# A nanobody interface with a DUF427 domain-containing protein

The starting design was a nanobody that met its target, a DUF427 domain-containing protein from Actinomycetes, with all three CDR loops and part of its framework.

Starting nanobody: QVQLQESGGGSVQPGGSLTLSCAASGYTFSDYYDGWFRQAPGKENEGVAAISSDGSAMTYADSVKGRFTISRDNAKDTVYLRMNSLKPEDTAIYYCASQKSGGTGEGGKLYWGQGTQVTVSS

Target: MDALRSHRHVRIELDDVLLAETECPVLLFETGLPTRYYIDRTDIDFSHLKPSPTQTICPYKGITSGYWSVEIGERLHPDLAWTYRHPTISVVEIAGMVAFYNEKLDIYVDQALLSRPSTHFG

This is the structural model for those sequences.
């Protein structure tokens, strides 16, 4: 499991609504998962993000400190984003940053739309 | 059907110790991450500890590091939380939770036990 600070341009959208855009993501590489793009909170439009009580555990990264659903108009897309405020030391680079499920929204890297991966998450 | 049953809760004086147990059934226990959460009156649910399916990796909330130890016995389908140096702030309902492993903790379904009360007061 490796975390890499990058200069890639990353843009995240759902239903053509911009949720986040950065030129300094942290890329997290995990065996068996798609690359997750962690984004500084200052690069996120939280007006579409609604806090969720959802929690998950990972003994390698830690316990999530928050989840958000994405609300666009009257549609609520549950539990699309998460954060680790206190990740394990091995991935301290992601502390307080927000990641989104590649499986469920549109992620552009250097202007190229990524294919949505197929995982247990949907 | 995943089923989790906590036991070992009770009342103890500050500085005391308790060990919680969580018996699992209805699934292949060794394929799951396990963890403990707690909820104090008027507070949100807090992740306390998590352990990998083979017991080789563990994480703890900062508030319990050095005092609490998570462990598992896959031959008995049981996870434990040994709690030492208990403080009044540790008073809560403690919940066992289980999540299928697969290199992920970010969106897997948590299966919950019913909870056991721990009370620390003089």
């Amino acid at each position: 499991m490796d975390a890499l600070r990058s200069h890639r341009h990353v843009r995240i959208e759902l239903d053509d609504v911009l949720l986040a855009e950065t030129e300094c993501p942290v890329l997290l590489f995990e065996t068996g998962l798609p690359t997750r793009y962690y984004i500084d909170r200052t690069d996120i439009d939280f007006s579409h993000l609604k806090p969720s009580p959802t929690q998950t555990i990972c003994p390698y990264k830690g316990i999530t400190s928050g989840y958000w659903s994405v609300e666009i108009g009257e549609r609520l897309h549950p539990d699309l984003a998460w954060t680790y405020r206190h990740p394990t030391i091995s991935v301290v680079e992601i502390a307080g940053m927000v990641a989104f499920y590649n499986e469920k929204l549109d992620i552009y890297v250097d202007q190229a739309l990524l294919s949505r991966p197929s995982t247990h998450f949907g | 059907q995943v089923q989790l049953q906590e036991s070992g809760g009770g009342s103890v004086q500050p500085g005391g110790s308790l060990t919680l147990s969580c018996a699992a059934s209805g699934y292949t226990f060794s394929d799951y991450y396990d963890g403990w959460f707690r909820q104090a009156p008027g507070k949100e649910n807090e992740g306390v500890a998590a352990i990998s399916s083979d017991g080789s990796a563990m994480t703890y909330a900062d508030s319990v590091k050095g005092r609490f130890t998570i462990s598992r016995d896959n031959a008995k389908d049981t996870v434990y939380l040994r709690m030492n140096s208990l403080k009044p702030e540790d008073t809560a309902i403690y919940y066992c939770a289980s999540q299928k492993s697969g290199g992920t903790g970010e969106g897997g379904k948590l299966y919950w036990g019913q909870g056991t009360q721990v009370t620390v007061s003089s």

Residues are numbered sequentially along each chain, not by an antibody scheme. Binder Y33, F37, A50, Q99 and L110 gathered around target I57, while binder S52, A57 and T59 lay along the target stretch from P59 to G62. The backbone of binder residues 105 to 107 hydrogen-bonded to target T56, Y67 and Y101.

All structures and binding effects were computed, not measured. Each design was made from, and compared with, the best one so far, called the reference.

## The three loops around the target's 56–60 segment

Design 1, containing M to V at position 58 and G to N at position 103, was predicted to bind about as tightly as the start. In CDR2, either side chain at 58 only grazed target P59. In CDR3, N103 gained packing and a hydrogen bond with target H120, without evident benefit. Neither mutation was kept.

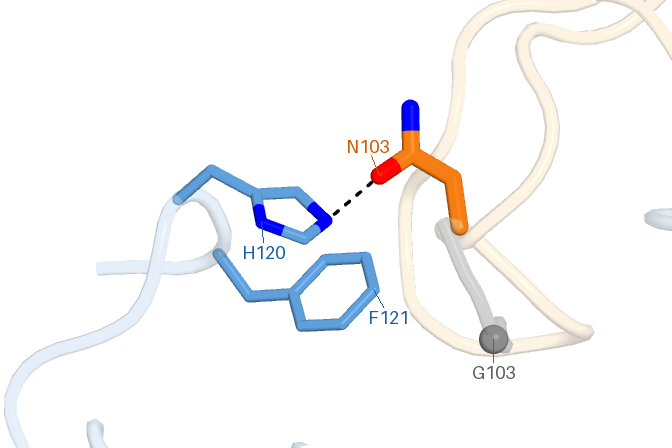
G to N at position 103 near target H120 and F121, with the old binder laid onto the new pose (old side chain gray, new orange, target blue). Each close-up shows one of several predicted models, with close polar atoms joined by dashes; the discussion ignores those that don't recur across predictions.

Design 2, with G to R at position 35, fell far below the reference in predicted binding and was discarded. This CDR1 glycine had lightly touched target I57, and the mutant could not be placed reliably. Arginine probably needed more room than the site offered.

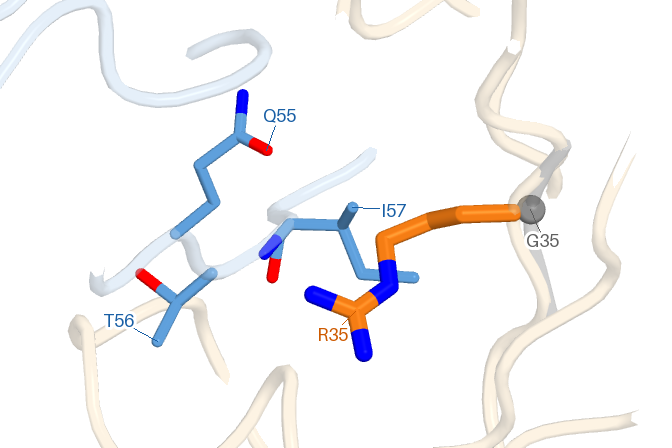
G to R at position 35, laid onto the earlier pose beside target Q55, T56 and I57.

When introduced alone in design 3, M to T at position 58 had no appreciable effect on predicted binding. Threonine, like methionine and valine, merely brushed target P59, suggesting that this side chain contributed little. The reference stood.

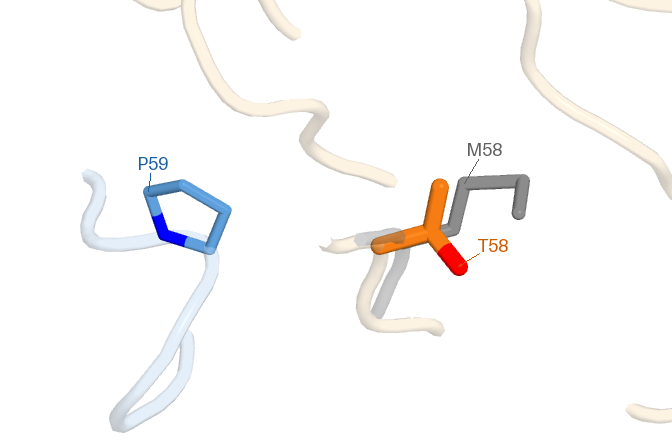
M to T at position 58 beside target P59.

In design 4, S to F at position 52 and G to A at position 108 amounted to a large predicted loss. Binder S52 had rested against target P59 and Y60, while binder G108 skimmed target T56. No dependable pose emerged, and the pair was dropped. Either enlargement could have crowded the interface.

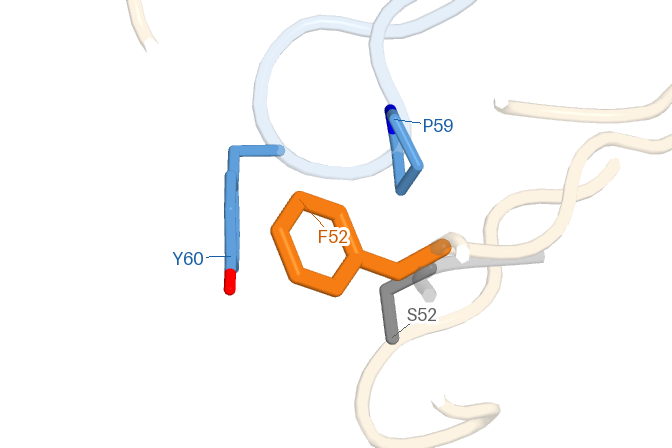
S to F at position 52 beside target P59 and Y60.

## CDR3 and its surroundings

With G to H at position 107 applied in design 5, predicted binding was enhanced. Glycine had offered backbone hydrogen bonds to target Y67 and Y101; histidine instead lay against target Y101 and F121. Its ring plausibly suited these aromatic neighbours, and binder A50 also gained contact with target I63. This design became the reference.

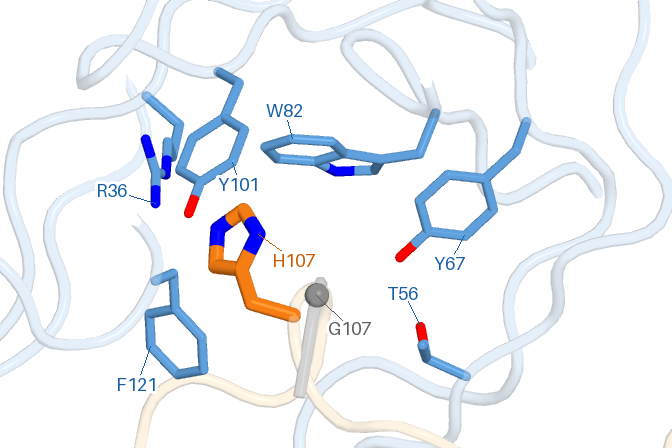
G to H at position 107 among target Y67, W82, Y101 and F121.

Design 6, containing S to A at position 52 and G to S at position 105, was predicted to bind far more tightly. Binder S52 had by now been contacting only target P59, whereas A52 met both P59 and Y60. Binder S105 settled against target C58, which glycine had scarcely reached, and binder E106 no longer lay near the like-charged target E30. A small nonpolar group at 52 may have suited the two target rings, but the credit could not be divided. Both mutations were carried forward.

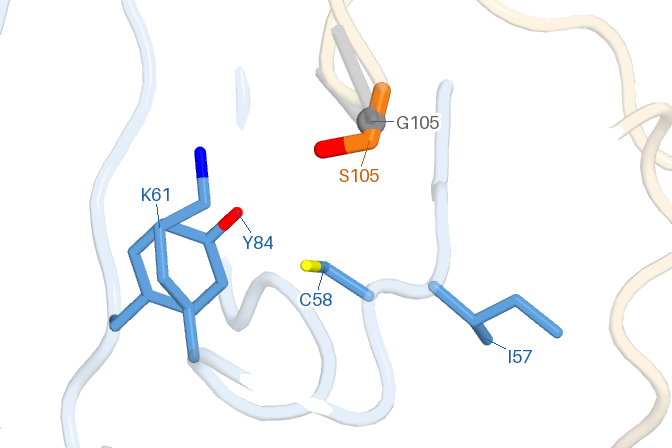
G to S at position 105 near target I57, C58, K61 and Y84.

Design 7, with G to R at position 103, roughly matched the reference in predicted binding and was not retained. Both residues made only glancing contact with target L33, so the position appeared to lie at a tolerant edge of the interface.

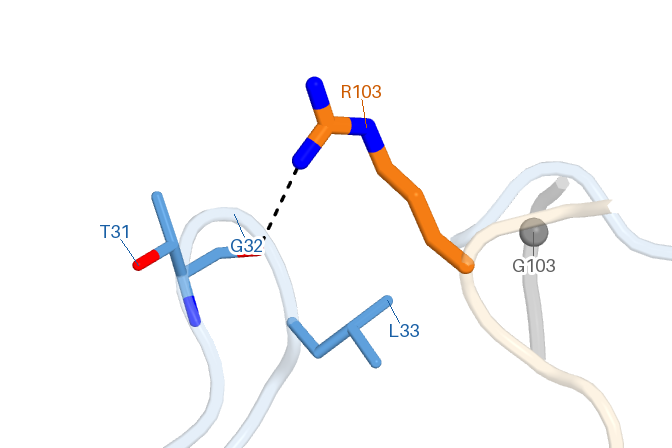
G to R at position 103 near target T31, G32 and L33.

When introduced in design 8, T to I at position 104 and E to R at position 106 severely impaired predicted binding. Position 104 stayed peripheral. In the reference, binder E106 formed a salt bridge with target K61, hydrogen-bonded to target Y84 and, through its backbone, Y67, and lay against target W82 and Y84. Arginine exchanged all this for contact with target Y101, and binder S105 lost its packing against target C58. Charge reversal beside a lysine was the likelier cause, although it was not tested alone. Both mutations were rejected.

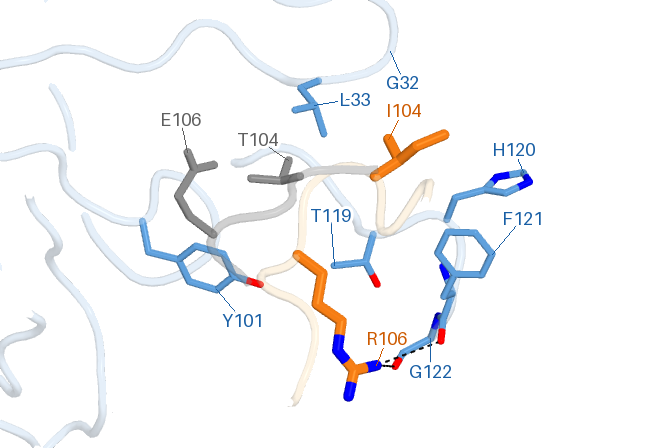
E to R at position 106 and T to I at position 104 near target L33, Y101 and T119, with the old binder laid onto the new pose.

In design 9, M to Q at position 58 and E to D at position 106 represented a predicted loss. Binder residue 58 still hardly met target P59. Aspartate, one methylene shorter than glutamate, gave up the links to target K61 and Y84, pairing with target R36 while lying near the negative target E30. Given the earlier tolerance at 58, this suggested that reach mattered at 106 as well as charge. The reference was unchanged.

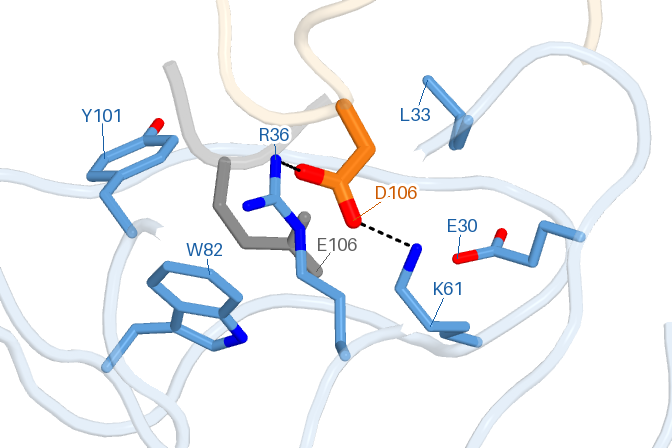
E to D at position 106 near target E30, R36 and K61, with the old binder laid onto the new pose.

## CDR1, CDR2 and the adjoining CDR3 contacts

With A to H at position 50 and H to V at position 107 applied in design 10, predicted binding was sharply reduced. Binder A50 had fitted against target I57 and I63, and binder H107 against target Y101. Crowding at 50 or loss of the ring at 107 could have been responsible, but there was no trustworthy pose to consult. Neither mutation was kept.

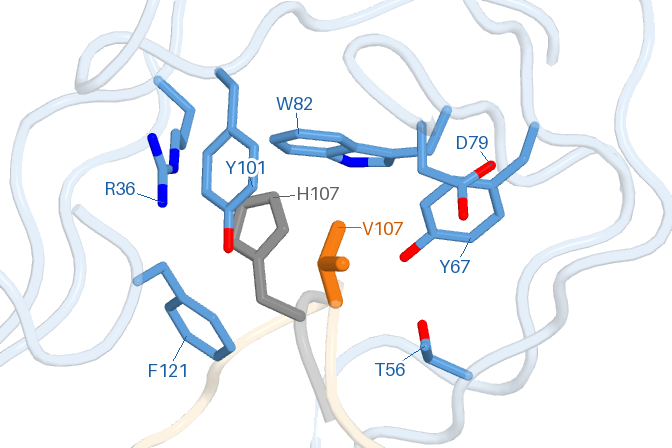
H to V at position 107 among target Y67, W82, Y101 and F121.

Design 11, containing Y to M at position 33 and T to G at position 59, was predicted to bind far more loosely and was set aside. Binder Y33 had spanned target I57, P59 and Y60, and binder T59 had covered target P59 and G62. Both mutations plausibly removed packing surface, although the mutant's placement was too uncertain to show this.

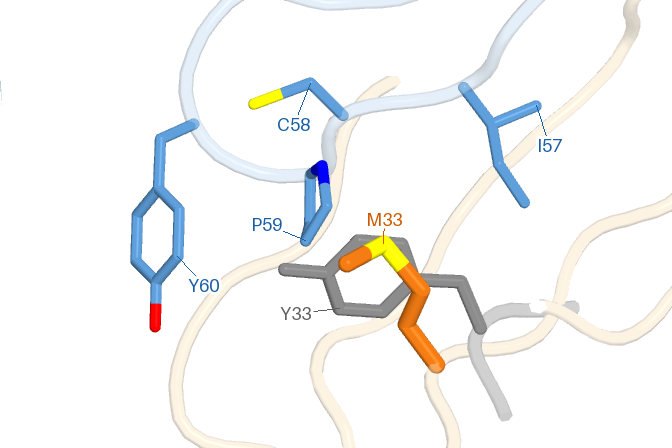
Y to M at position 33 beside target I57, C58, P59 and Y60.

Design 12, with A to I at position 52, greatly underperformed the reference in predicted binding. Alanine had nestled against target P59 and Y60, whereas isoleucine yielded no convincing pose. Together with the earlier phenylalanine design, this single mutation pointed to a space too small for bulky hydrophobic groups. Alanine stayed.

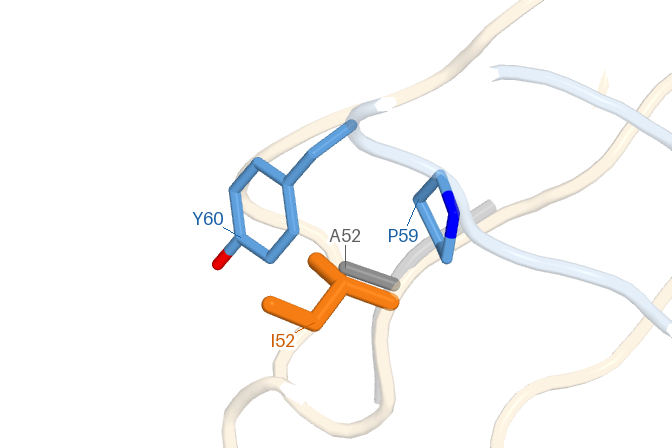
A to I at position 52 beside target P59 and Y60.

When introduced in design 13, A to V at position 57 and E to Y at position 106 strongly impaired predicted binding. Valine kept alanine's contact with target Y60 and added target P59. Tyrosine still met target Y67 and W82 and reached Y101, but lost the bonds to target K61 and Y84. Binder N45, S105 and L110 also lost contacts. Aromatic packing seemed a poor substitute for glutamate's polar bonds, though valine could have shared the blame. The pair was discarded.

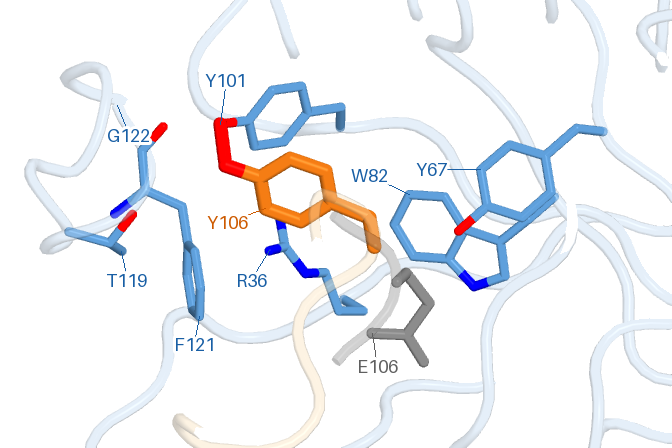
E to Y at position 106 among target R36, Y67, W82 and Y101.

In design 14, Y to P at position 33 was a large predicted loss. Of tyrosine's target partners, I57, P59 and Y60, proline retained only P59. Binder H107 gained contact with target T56, but binder S105 and E106 both lost interactions. Removing the broad ring, or constraining the CDR1 backbone, apparently disturbed CDR3 as well. Tyrosine was retained.

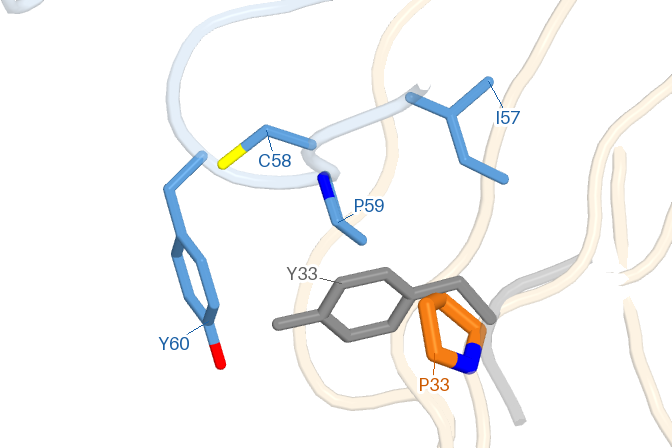
Y to P at position 33 beside target I57, C58, P59 and Y60.

With T to Y at position 59 and T to D at position 104 applied in design 15, predicted binding was enhanced. Tyrosine gave up threonine's contact with target P59, kept target G62, reached target I63 and T88, and hydrogen-bonded to the backbone of target H86. Where binder T104 had made only faint contacts, aspartate lay against target L33 and formed a salt bridge with target R36. Binder Y33 also gained target C58. These additions presumably outweighed two like-charge approaches, binder D104 to target E103 and binder E106 to target E30. Both mutations were kept, their separate contributions unresolved.

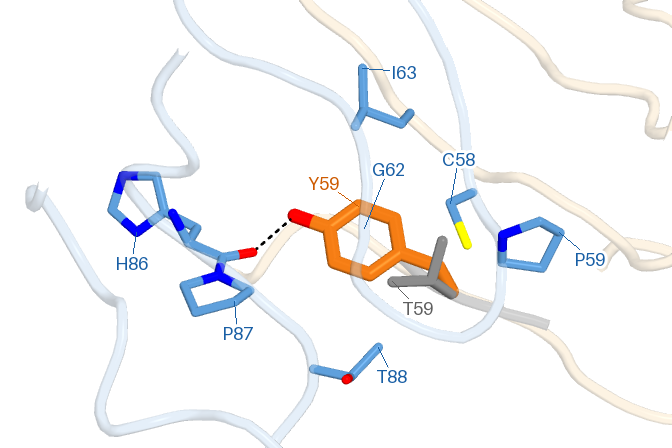
T to Y at position 59 near target G62, I63, H86 and T88.

## The interface as a whole

Design 15 was the best overall, with a confidently modelled interface and far better predicted binding than the start. It carried the new residues A52, Y59, D104, S105 and H107.

Final nanobody: QVQLQESGGGSVQPGGSLTLSCAASGYTFSDYYDGWFRQAPGKENEGVAAIASDGSAMYYADSVKGRFTISRDNAKDTVYLRMNSLKPEDTAIYYCASQKSGGDSEHGKLYWGQGTQVTVSS

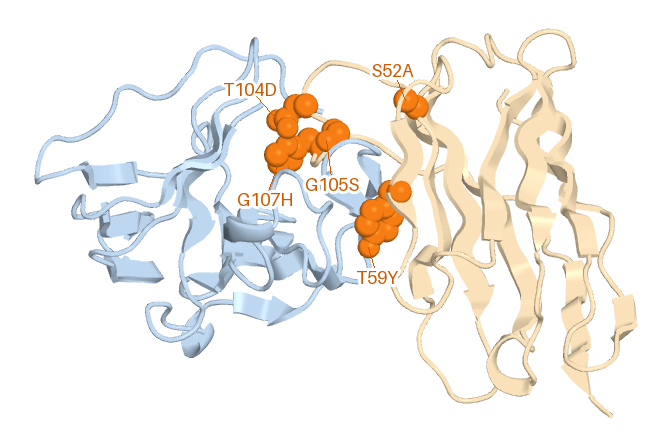
The final complex, with the target pale blue, the binder pale orange and side chains that differ from the start as orange spheres.

The predictions favored a binder that enclosed the target segment from Q55 to I63 with aromatic Y33 and F37, supported by Q99 and L110, and kept small residues at 35, 50, 52 and 57. In CDR3, they favored glutamate at 106, reaching target K61 and Y84, and histidine at 107 against target W82 and Y101. Alanine at 52 with serine at 105, and tyrosine at 59 with aspartate at 104, were favored as pairs. Changes at binder positions 58 and 103 offered little.

The clearest things to avoid were bulk at 35 or 52 and proline in place of Y33. Every design that shortened, reversed or removed the acidic side chain at 106 also had weaker predicted binding, although each carried a second mutation.